# Fitting an antibody to a phosphate ABC transporter permease

The surface this antibody covers runs from the end of a helix, through a loop bearing a phenylalanine, to neighboring strands and loops dotted with acidic side chains. It belongs to a phosphate ABC transporter permease from Gammaproteobacteria, possibly a single domain of it.

Target: MIRIEKELTIINKLGLHARAATELVKLATSFSADILVQKDGKSVSANSVLGLMMLEGSQNKQVKVVCEGDDAEAAMEAIEALFSARFNEDE

Starting antibody Fv: VH: QVQLVQSGAEVKKPGASVKVSCKGSGYDFSEGSIHWVRQAPGQRLEWIGEILLAYRIKKYNQKFKGRVTLTVDISASTAYMELSSLRSEDTAVYYCARGLFTEDFNGVDIWGQGTLVTVSS VL: DVVMTQSPLSLPVTPGEPASISCRSSQSLLSILGTNKLNWYLQKPGQSPQLLIYGASNRASGVPDRFSGSGSGTDFTLKISRVEAEDVGVYYCMQYYDTPWTFGQGTKVEIK

Backbone model:
């Protein structure tokens, strides 16, 4: 059992809106690790589009991502890459 | 409808290898995972390993590490499990099963029909 | 490895009567998401396993409401409110909290 936590910054212009949340969910469901996203005292599963949107993550806000499971390192690496790529948005 | 269809029964001698195929239909095969589980006669189900299809991440039960290889051909919607250096205690029905990781569910839901592998000494 | 222990291992029942199956894990299956990583499967004679209950208490699609799951942490229960002839087979609990994923011994339910 491996647990990894990191704070990641939302850098895409539209923030954690429906399309971006859907991209994160698609990526998260590729791993067996539990993935939790936290902001402002709220915690949601990275497998829930609606939950992710309720965090109201706007550009330049930080979220804490927690991955727990045997593939937690691979999951965190993939999540970091998605954030850095602005959820595959041009801005 | 979602289906996993496995290759047919095999009879092998000790020391040989076997490769079991698992073809998926009715869903996007590139998402989720394929698990392999076996059941020897009179025994409980035993997890062999998993391949996460989007990233080709493979996990093996340590009991089988070194003897089992999991692969996938996404264009053919087919996963494979190869078990080498067969012994008589490897005689079992081998199942593939789809793994999903959704908001409410994480685990296996759809199983193939099973493939009997008999290792006769 | 997480050890899964089922009881009873054999459960003869009269049609229409309830059945109850216990599953205990050697460690807690409660995840950081607040969910229990415990599923129940039925293997009918001559068939592959089929999912009945996921996350300890949620019925899989198409599963009759006479099946229910409960429990948390280390102790889990599957109940069948009225056993029918089609319910015969071997019931397994499975944990997916930690690898390797492990199954209970199975509980054989049969009509007497």
């Amino acid at each position: 059992m491996i647990r990894i936590e990191k704070e990641l910054t939302i850098i895409n212009k539209l923030g954690l809106h429906a399309r971006a949340a859907t991209e994160l969910v698609k990526l998260a469901t590729s791993f067996s690790a539990d993935i939790l996203v936290q902001k402002d005292g709220k915690s949601v599963s990275a497998n829930s589009v609606l939950g992710l949107m309720m965090l109201e993550g706007s550009q330049n806000k930080q979220v804490k991502v927690v991955c727990e499971g045997d593939d937690a390192e691979a999951a965190m690496e993939a999540i970091e890459a998605l954030f850095s790529a602005r959820f595959n948005e041009d801005e | 409808q979602v289906q996993l269809v496995q290759s047919g029964a095999e009879v092998k001698k000790p020391g040989a290898s076997v490769k079991v195929s698992c073809k998926g239909s009715g869903y996007d095969f590139s998402e989720g995972s394929i698990h392999w589980v076996r059941q020897a006669p009179g025994q409980r189900l035993e997890w062999i390993g998993e391949i996460l299809l989007a990233y080709r991440i493979k996990k093996y039960n340590q009991k089988f590490k070194g003897r089992v290889t999991l692969t996938v051909d996404i264009s053919a919607s087919t996963a494979y499990m190869e078990l080498s250096s067969l012994r008589s205690e490897d005689t079992a029905v081998y199942y593939c099963a789809r793994g999903l990781f959704t908001e409410d569910f994480n685990g296996v839901d759809i199983w193939g029909q099973g493939t009997l592998v008999t290792v006769s000494s | 490895d997480v050890v899964m222990t089922q009881s009873p291992l054999s459960l003869p029942v009269t049609p229409g009567e309830p059945a109850s199956i216990s599953c205990r894990s050697s460690q807690s299956l409660l995840s950081i998401l607040g969910t229990n990583k415990l599923n129940w499967y039925l293997q009918k004679p001559g068939q592959s396993p089929q999912l009945l209950i996921y996350g300890a208490s949620n019925r899989a699609s198409g599963v009759p409401d006479r099946f229910s799951g409960s429990g948390s942490g280390t102790d889990f229960t599957l109940k069948i409110s009225r056993v029918e002839a089609e319910d015969v087979g071997v019931y397994y609990c499975m944990q997916y909290y930690d690898t390797p994923w492990t199954f209970g011994q199975g509980t054989k339910v049969e009509i007497k």

Numbering is sequential along each chain. The heavy chain gathers around target F31, while the light chain covers target D34 and reaches M1 and D70. All structures and outcomes here come from computation, not from laboratory measurement. Each mutant is built on and compared with the template, the best design so far.

## 1. What does heavy-chain E103Q/light-chain K37Y do?

Prediction: Binding is impaired. Light-chain Y37 hydrogen-bonds to target D34 but cannot reproduce lysine's salt bridge, and heavy-chain Q103 loses the hydrogen bond to target S48. Either loss could be responsible.

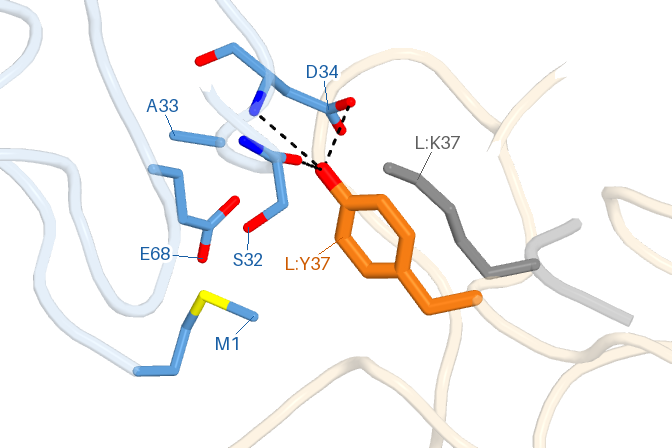
Light-chain K37Y near target S32 and D34, with the old side chain gray, the new one orange and target residues blue. Dashes in these pictures mark polar contacts in a single prediction; the discussion ignores those that don't recur across predictions.

## 2. How does heavy-chain Y55P/light-chain A60Y fare?

Prediction: Computed affinity rises, and this becomes the template. Heavy-chain P55 still rests against target S30 and F31 but gives up A78. Light-chain position 60 has no stable contact before or after, so the contacts leave the gain unexplained.

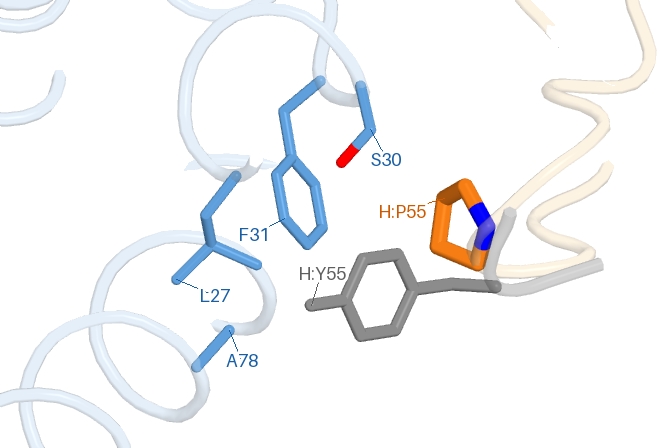
Heavy-chain Y55P beside target S30, F31 and A78.

## 3. What happens with light-chain S31N/L33P?

Prediction: The mutant is far inferior by the score. Light-chain L33 had lain across target D34, L36 and S45. Proline may distort its loop, but no reliable bound arrangement emerges to inspect.

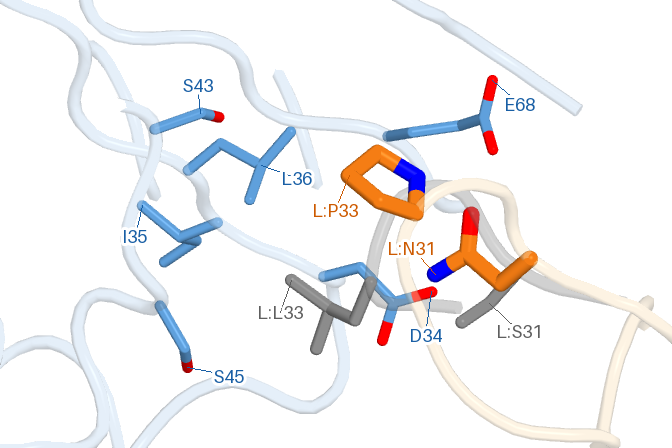
Light-chain S31N/L33P, overlaid on the template's pose, near target D34, L36 and S45.

## 4. What about light-chain S31N/L33F?

Prediction: Modelled affinity falls steeply. Light-chain N31 gains a hydrogen bond to target D34, while F33 keeps target D34 and L36 but loses S45. An aromatic ring may fit these strands less well than leucine, though S31N, shared with mutant 3, could also be at fault.

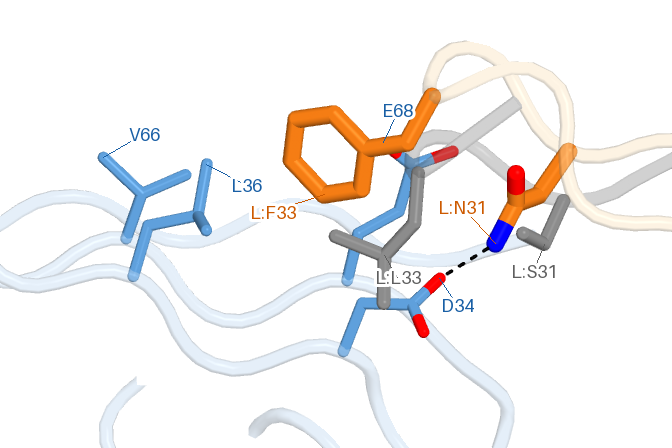
Light-chain S31N/L33F near target D34 and L36, with the template overlaid on the new pose.

## 5. Does heavy-chain F101H/light-chain T99H change binding?

Prediction: Binding stays about level. Heavy-chain H101 trades phenylalanine's packing against target T29 and F31 for hydrogen bonds to N47 and the F31 backbone, which may compensate. Light-chain H99, like threonine, hydrogen-bonds to target D70. The template stays.

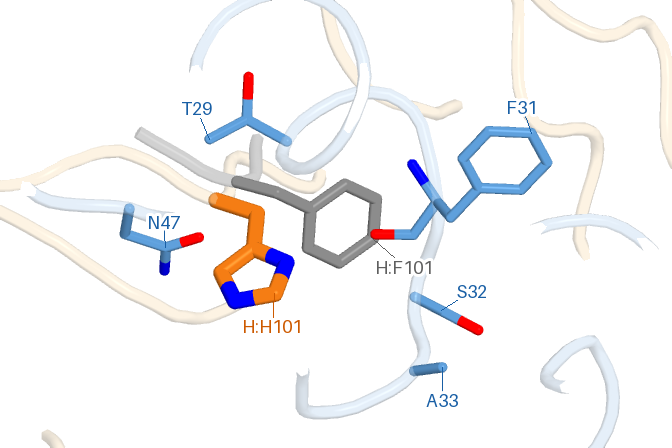
Heavy-chain F101H among target T29, F31, S32 and N47.

## 6. How does heavy-chain K59Y/E103Y compare?

Prediction: It is expected to bind much worse. Heavy-chain Y59 bonds to the target backbone but gives up lysine's salt bridge to D71 and hydrogen bond to S32. Heavy-chain Y103 loses target N47, and heavy-chain L52 and I57 come off target F31. Lost charge pairing and lost hydrophobic cover may both matter.

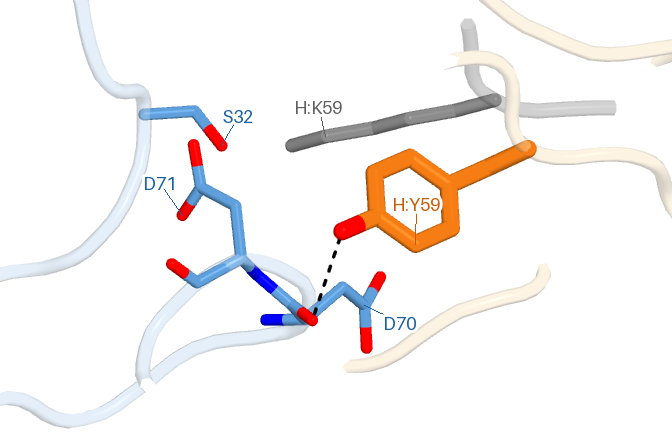
Heavy-chain K59Y beside target S32, D70 and D71.

## 7. What follows from light-chain S31G/T99G?

Prediction: Computed affinity hardly moves, and the template is unchanged. Light-chain position 31 only grazes target D34 either way. Light-chain G99 loses threonine's hydrogen bond to target D70, suggesting that this bond is dispensable.

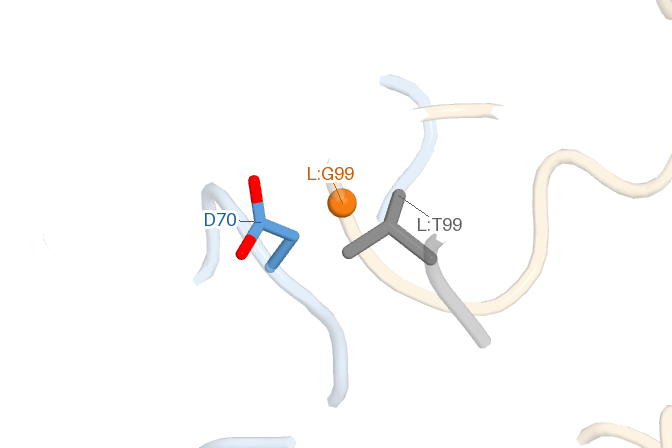
Light-chain T99G next to target D70.

## 8. What does light-chain L33S/K37H do?

Prediction: The pair is predicted to impair binding severely. Both new side chains hydrogen-bond to target D34, but the salt bridge disappears, as does leucine's contact with target L36 and S45, and the antibody shifts. Hydrogen bonds seem a poor replacement for charge and nonpolar bulk here.

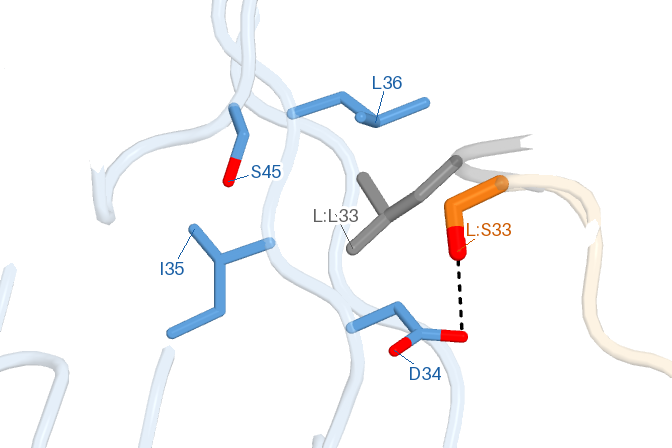
Light-chain L33S facing target D34, L36 and S45.

## 9. Where does heavy-chain L52T/light-chain L33Y rank?

Prediction: It is far inferior by the score. In the template, heavy-chain L52 meets target F31 and light-chain L33 covers the strands around target L36. Both hydrophobic contacts may suffer, but the modelled complex is too uncertain to tell.

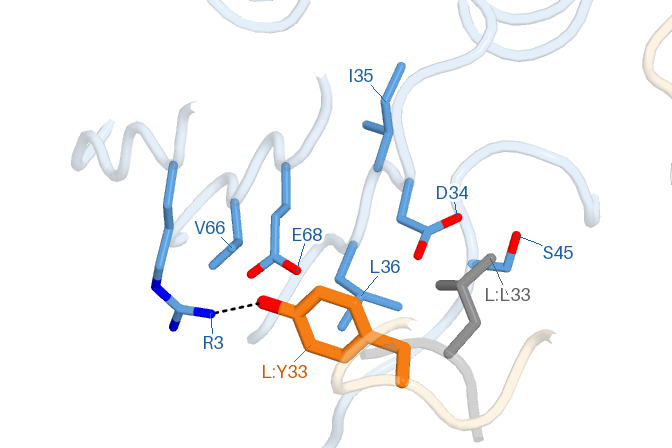
Light-chain L33Y near target D34, L36 and S45.

## 10. How does heavy-chain D28T/L52Q affect binding?

Prediction: Modelled affinity falls sharply. Heavy-chain position 28 makes no lasting contact. The polar heavy-chain Q52 leaves target F31, as do its neighbors P55 and I57, which suggests that leucine holds this hydrophobic cluster together.

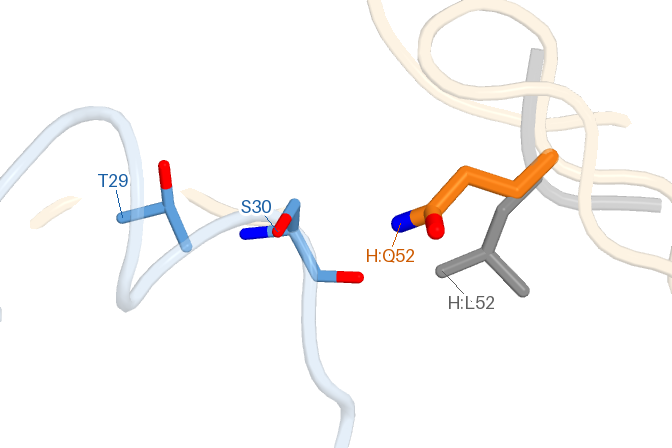
Heavy-chain L52Q near target T29 and S30, with the template overlaid on the new pose.

## 11. What about heavy-chain G99A/light-chain T99A?

Prediction: This mutant is predicted to bind better and becomes the template. Light-chain A99 bonds to target D70 through its backbone, replacing threonine's side-chain bond. Heavy-chain A99 has no persistent target contact but might stiffen CDR-H3, since alanine is less flexible than glycine. Neither substitution can be credited alone.

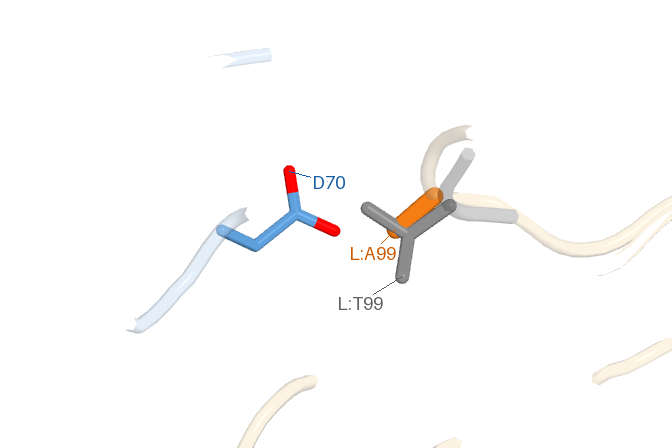
Light-chain T99A next to target D70.

## 12. What happens with heavy-chain P55R/F101H?

Prediction: Computed affinity falls. Heavy-chain R55 keeps contact with target S30 and F31 and adds a hydrogen bond to S30. Heavy-chain H101 loses target T29, without the hydrogen bonds it made in mutant 5. That loss, or the loss of proline's rigidity, may be the cost.

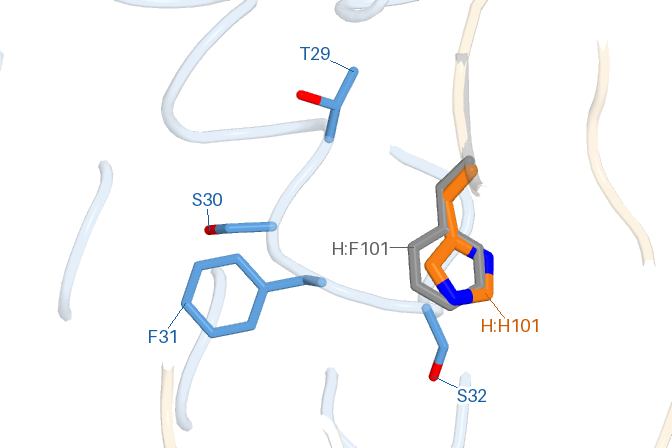
Heavy-chain F101H beside target T29, F31 and S32.

## 13. Does light-chain Y97F/D98A change binding?

Prediction: It roughly ties with the template, which stays. Light-chain F97 meets target M1 without needing a hydroxyl. Light-chain A98 removes a negative charge near target D70 but also a hydrogen bond to the M1 backbone, and the effects may cancel.

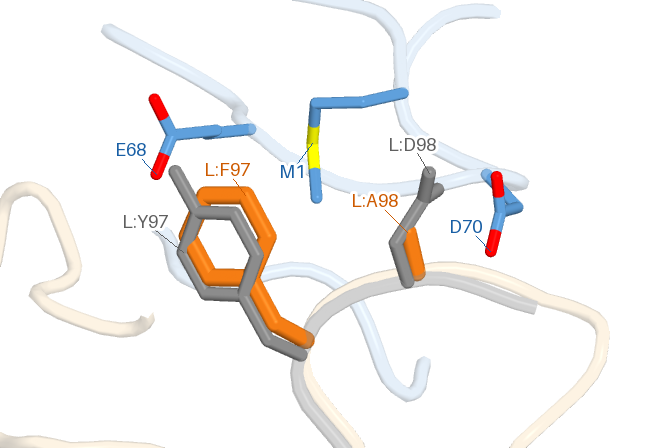
Light-chain Y97F/D98A near target M1, E68 and D70.

## 14. How does heavy-chain P55Y/F101H fare?

Prediction: It is expected to bind worse. Heavy-chain Y55 still touches target S30 and F31, and H101 still covers target T29, F31 and S32, so contacts explain little. Because F101H is tolerated in mutant 5, this result and mutant 12 hint that proline is preferred at heavy-chain position 55.

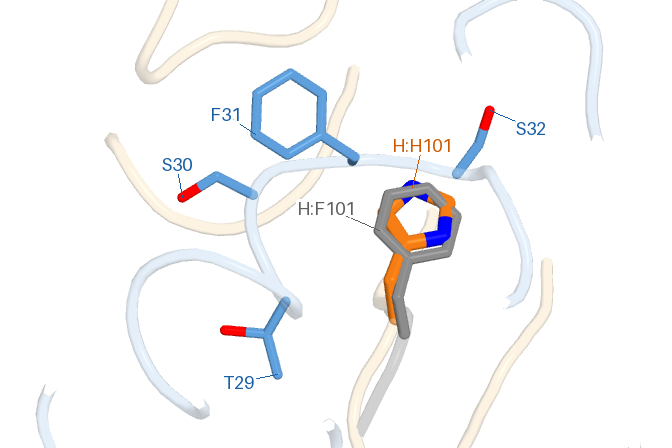
Heavy-chain F101H with target T29, S30, F31 and S32.

## 15. What does heavy-chain F101P/light-chain Y97T do?

Prediction: Modelled binding is greatly impaired, with no trustworthy pose. The substitutions remove aromatic rings that lay against target F31 and M1, respectively, and proline may also bend CDR-H3.

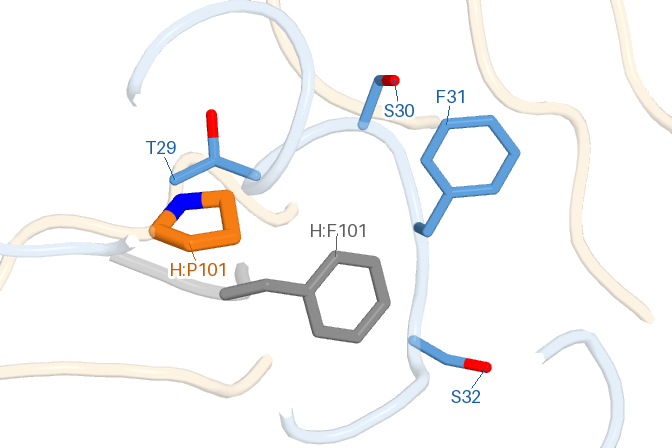
Heavy-chain F101P near target T29, F31 and S32.

## 16. How does light-chain A99T/W101V compare?

Prediction: It is superior by the score and becomes the template. The restored light-chain T99 again touches and hydrogen-bonds to target D70, while light-chain position 101 has no stable target contact as either residue. Opposite swaps at light-chain position 99 both accompany gains, so their partner substitutions may be helping indirectly.

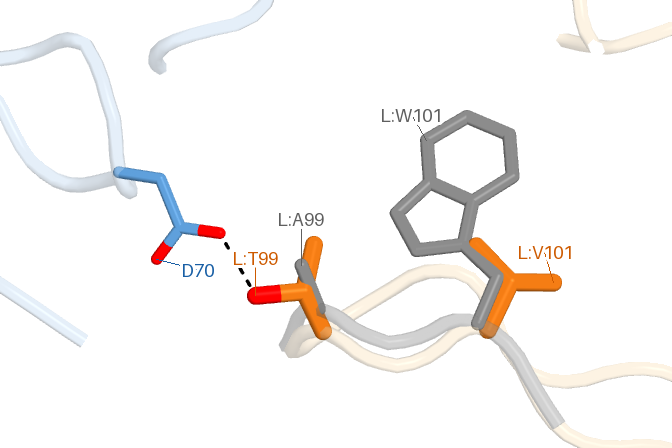
Light-chain A99T/W101V with target D70.

## What this target wants from a binder

Mutant 16 is the best design overall and is predicted to bind far better than the start, with a confidently modelled interface. It carries heavy-chain Y55P/G99A and light-chain A60Y/W101V.

Final antibody Fv: VH: QVQLVQSGAEVKKPGASVKVSCKGSGYDFSEGSIHWVRQAPGQRLEWIGEILLAPRIKKYNQKFKGRVTLTVDISASTAYMELSSLRSEDTAVYYCARALFTEDFNGVDIWGQGTLVTVSS VL: DVVMTQSPLSLPVTPGEPASISCRSSQSLLSILGTNKLNWYLQKPGQSPQLLIYGASNRYSGVPDRFSGSGSGTDFTLKISRVEAEDVGVYYCMQYYDTPVTFGQGTKVEIK

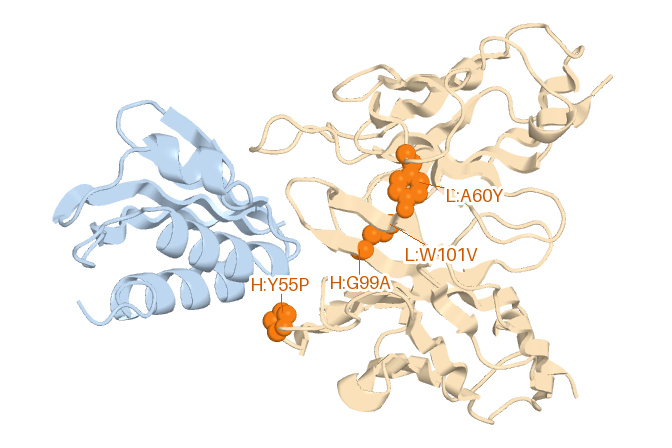
The final complex, with the target pale blue, the binder pale orange and side chains that differ from the start as orange spheres.

Substitutions come in pairs throughout, so preferences at single positions are inferences. Around target F31, the predictions favor a hydrophobic cluster of heavy-chain L52, P55, I57 and F101. On the strands, they favor an aliphatic light-chain L33 against target L36. They also favor lysines opposite acids, with light-chain K37 at target D34 and heavy-chain K59 at target D71, along with heavy-chain E103 beside target N47 and S48.

The light-chain edge near target M1 and D70 is more forgiving, especially at light-chain position 99, and positions without direct contact are worth varying too. The predictions argue against replacing either lysine, making either leucine polar, putting an aromatic ring or proline at light-chain position 33, or putting proline at heavy-chain position 101. Above all, they favor keeping salt bridges and hydrophobic cover over trading them for extra hydrogen bonds.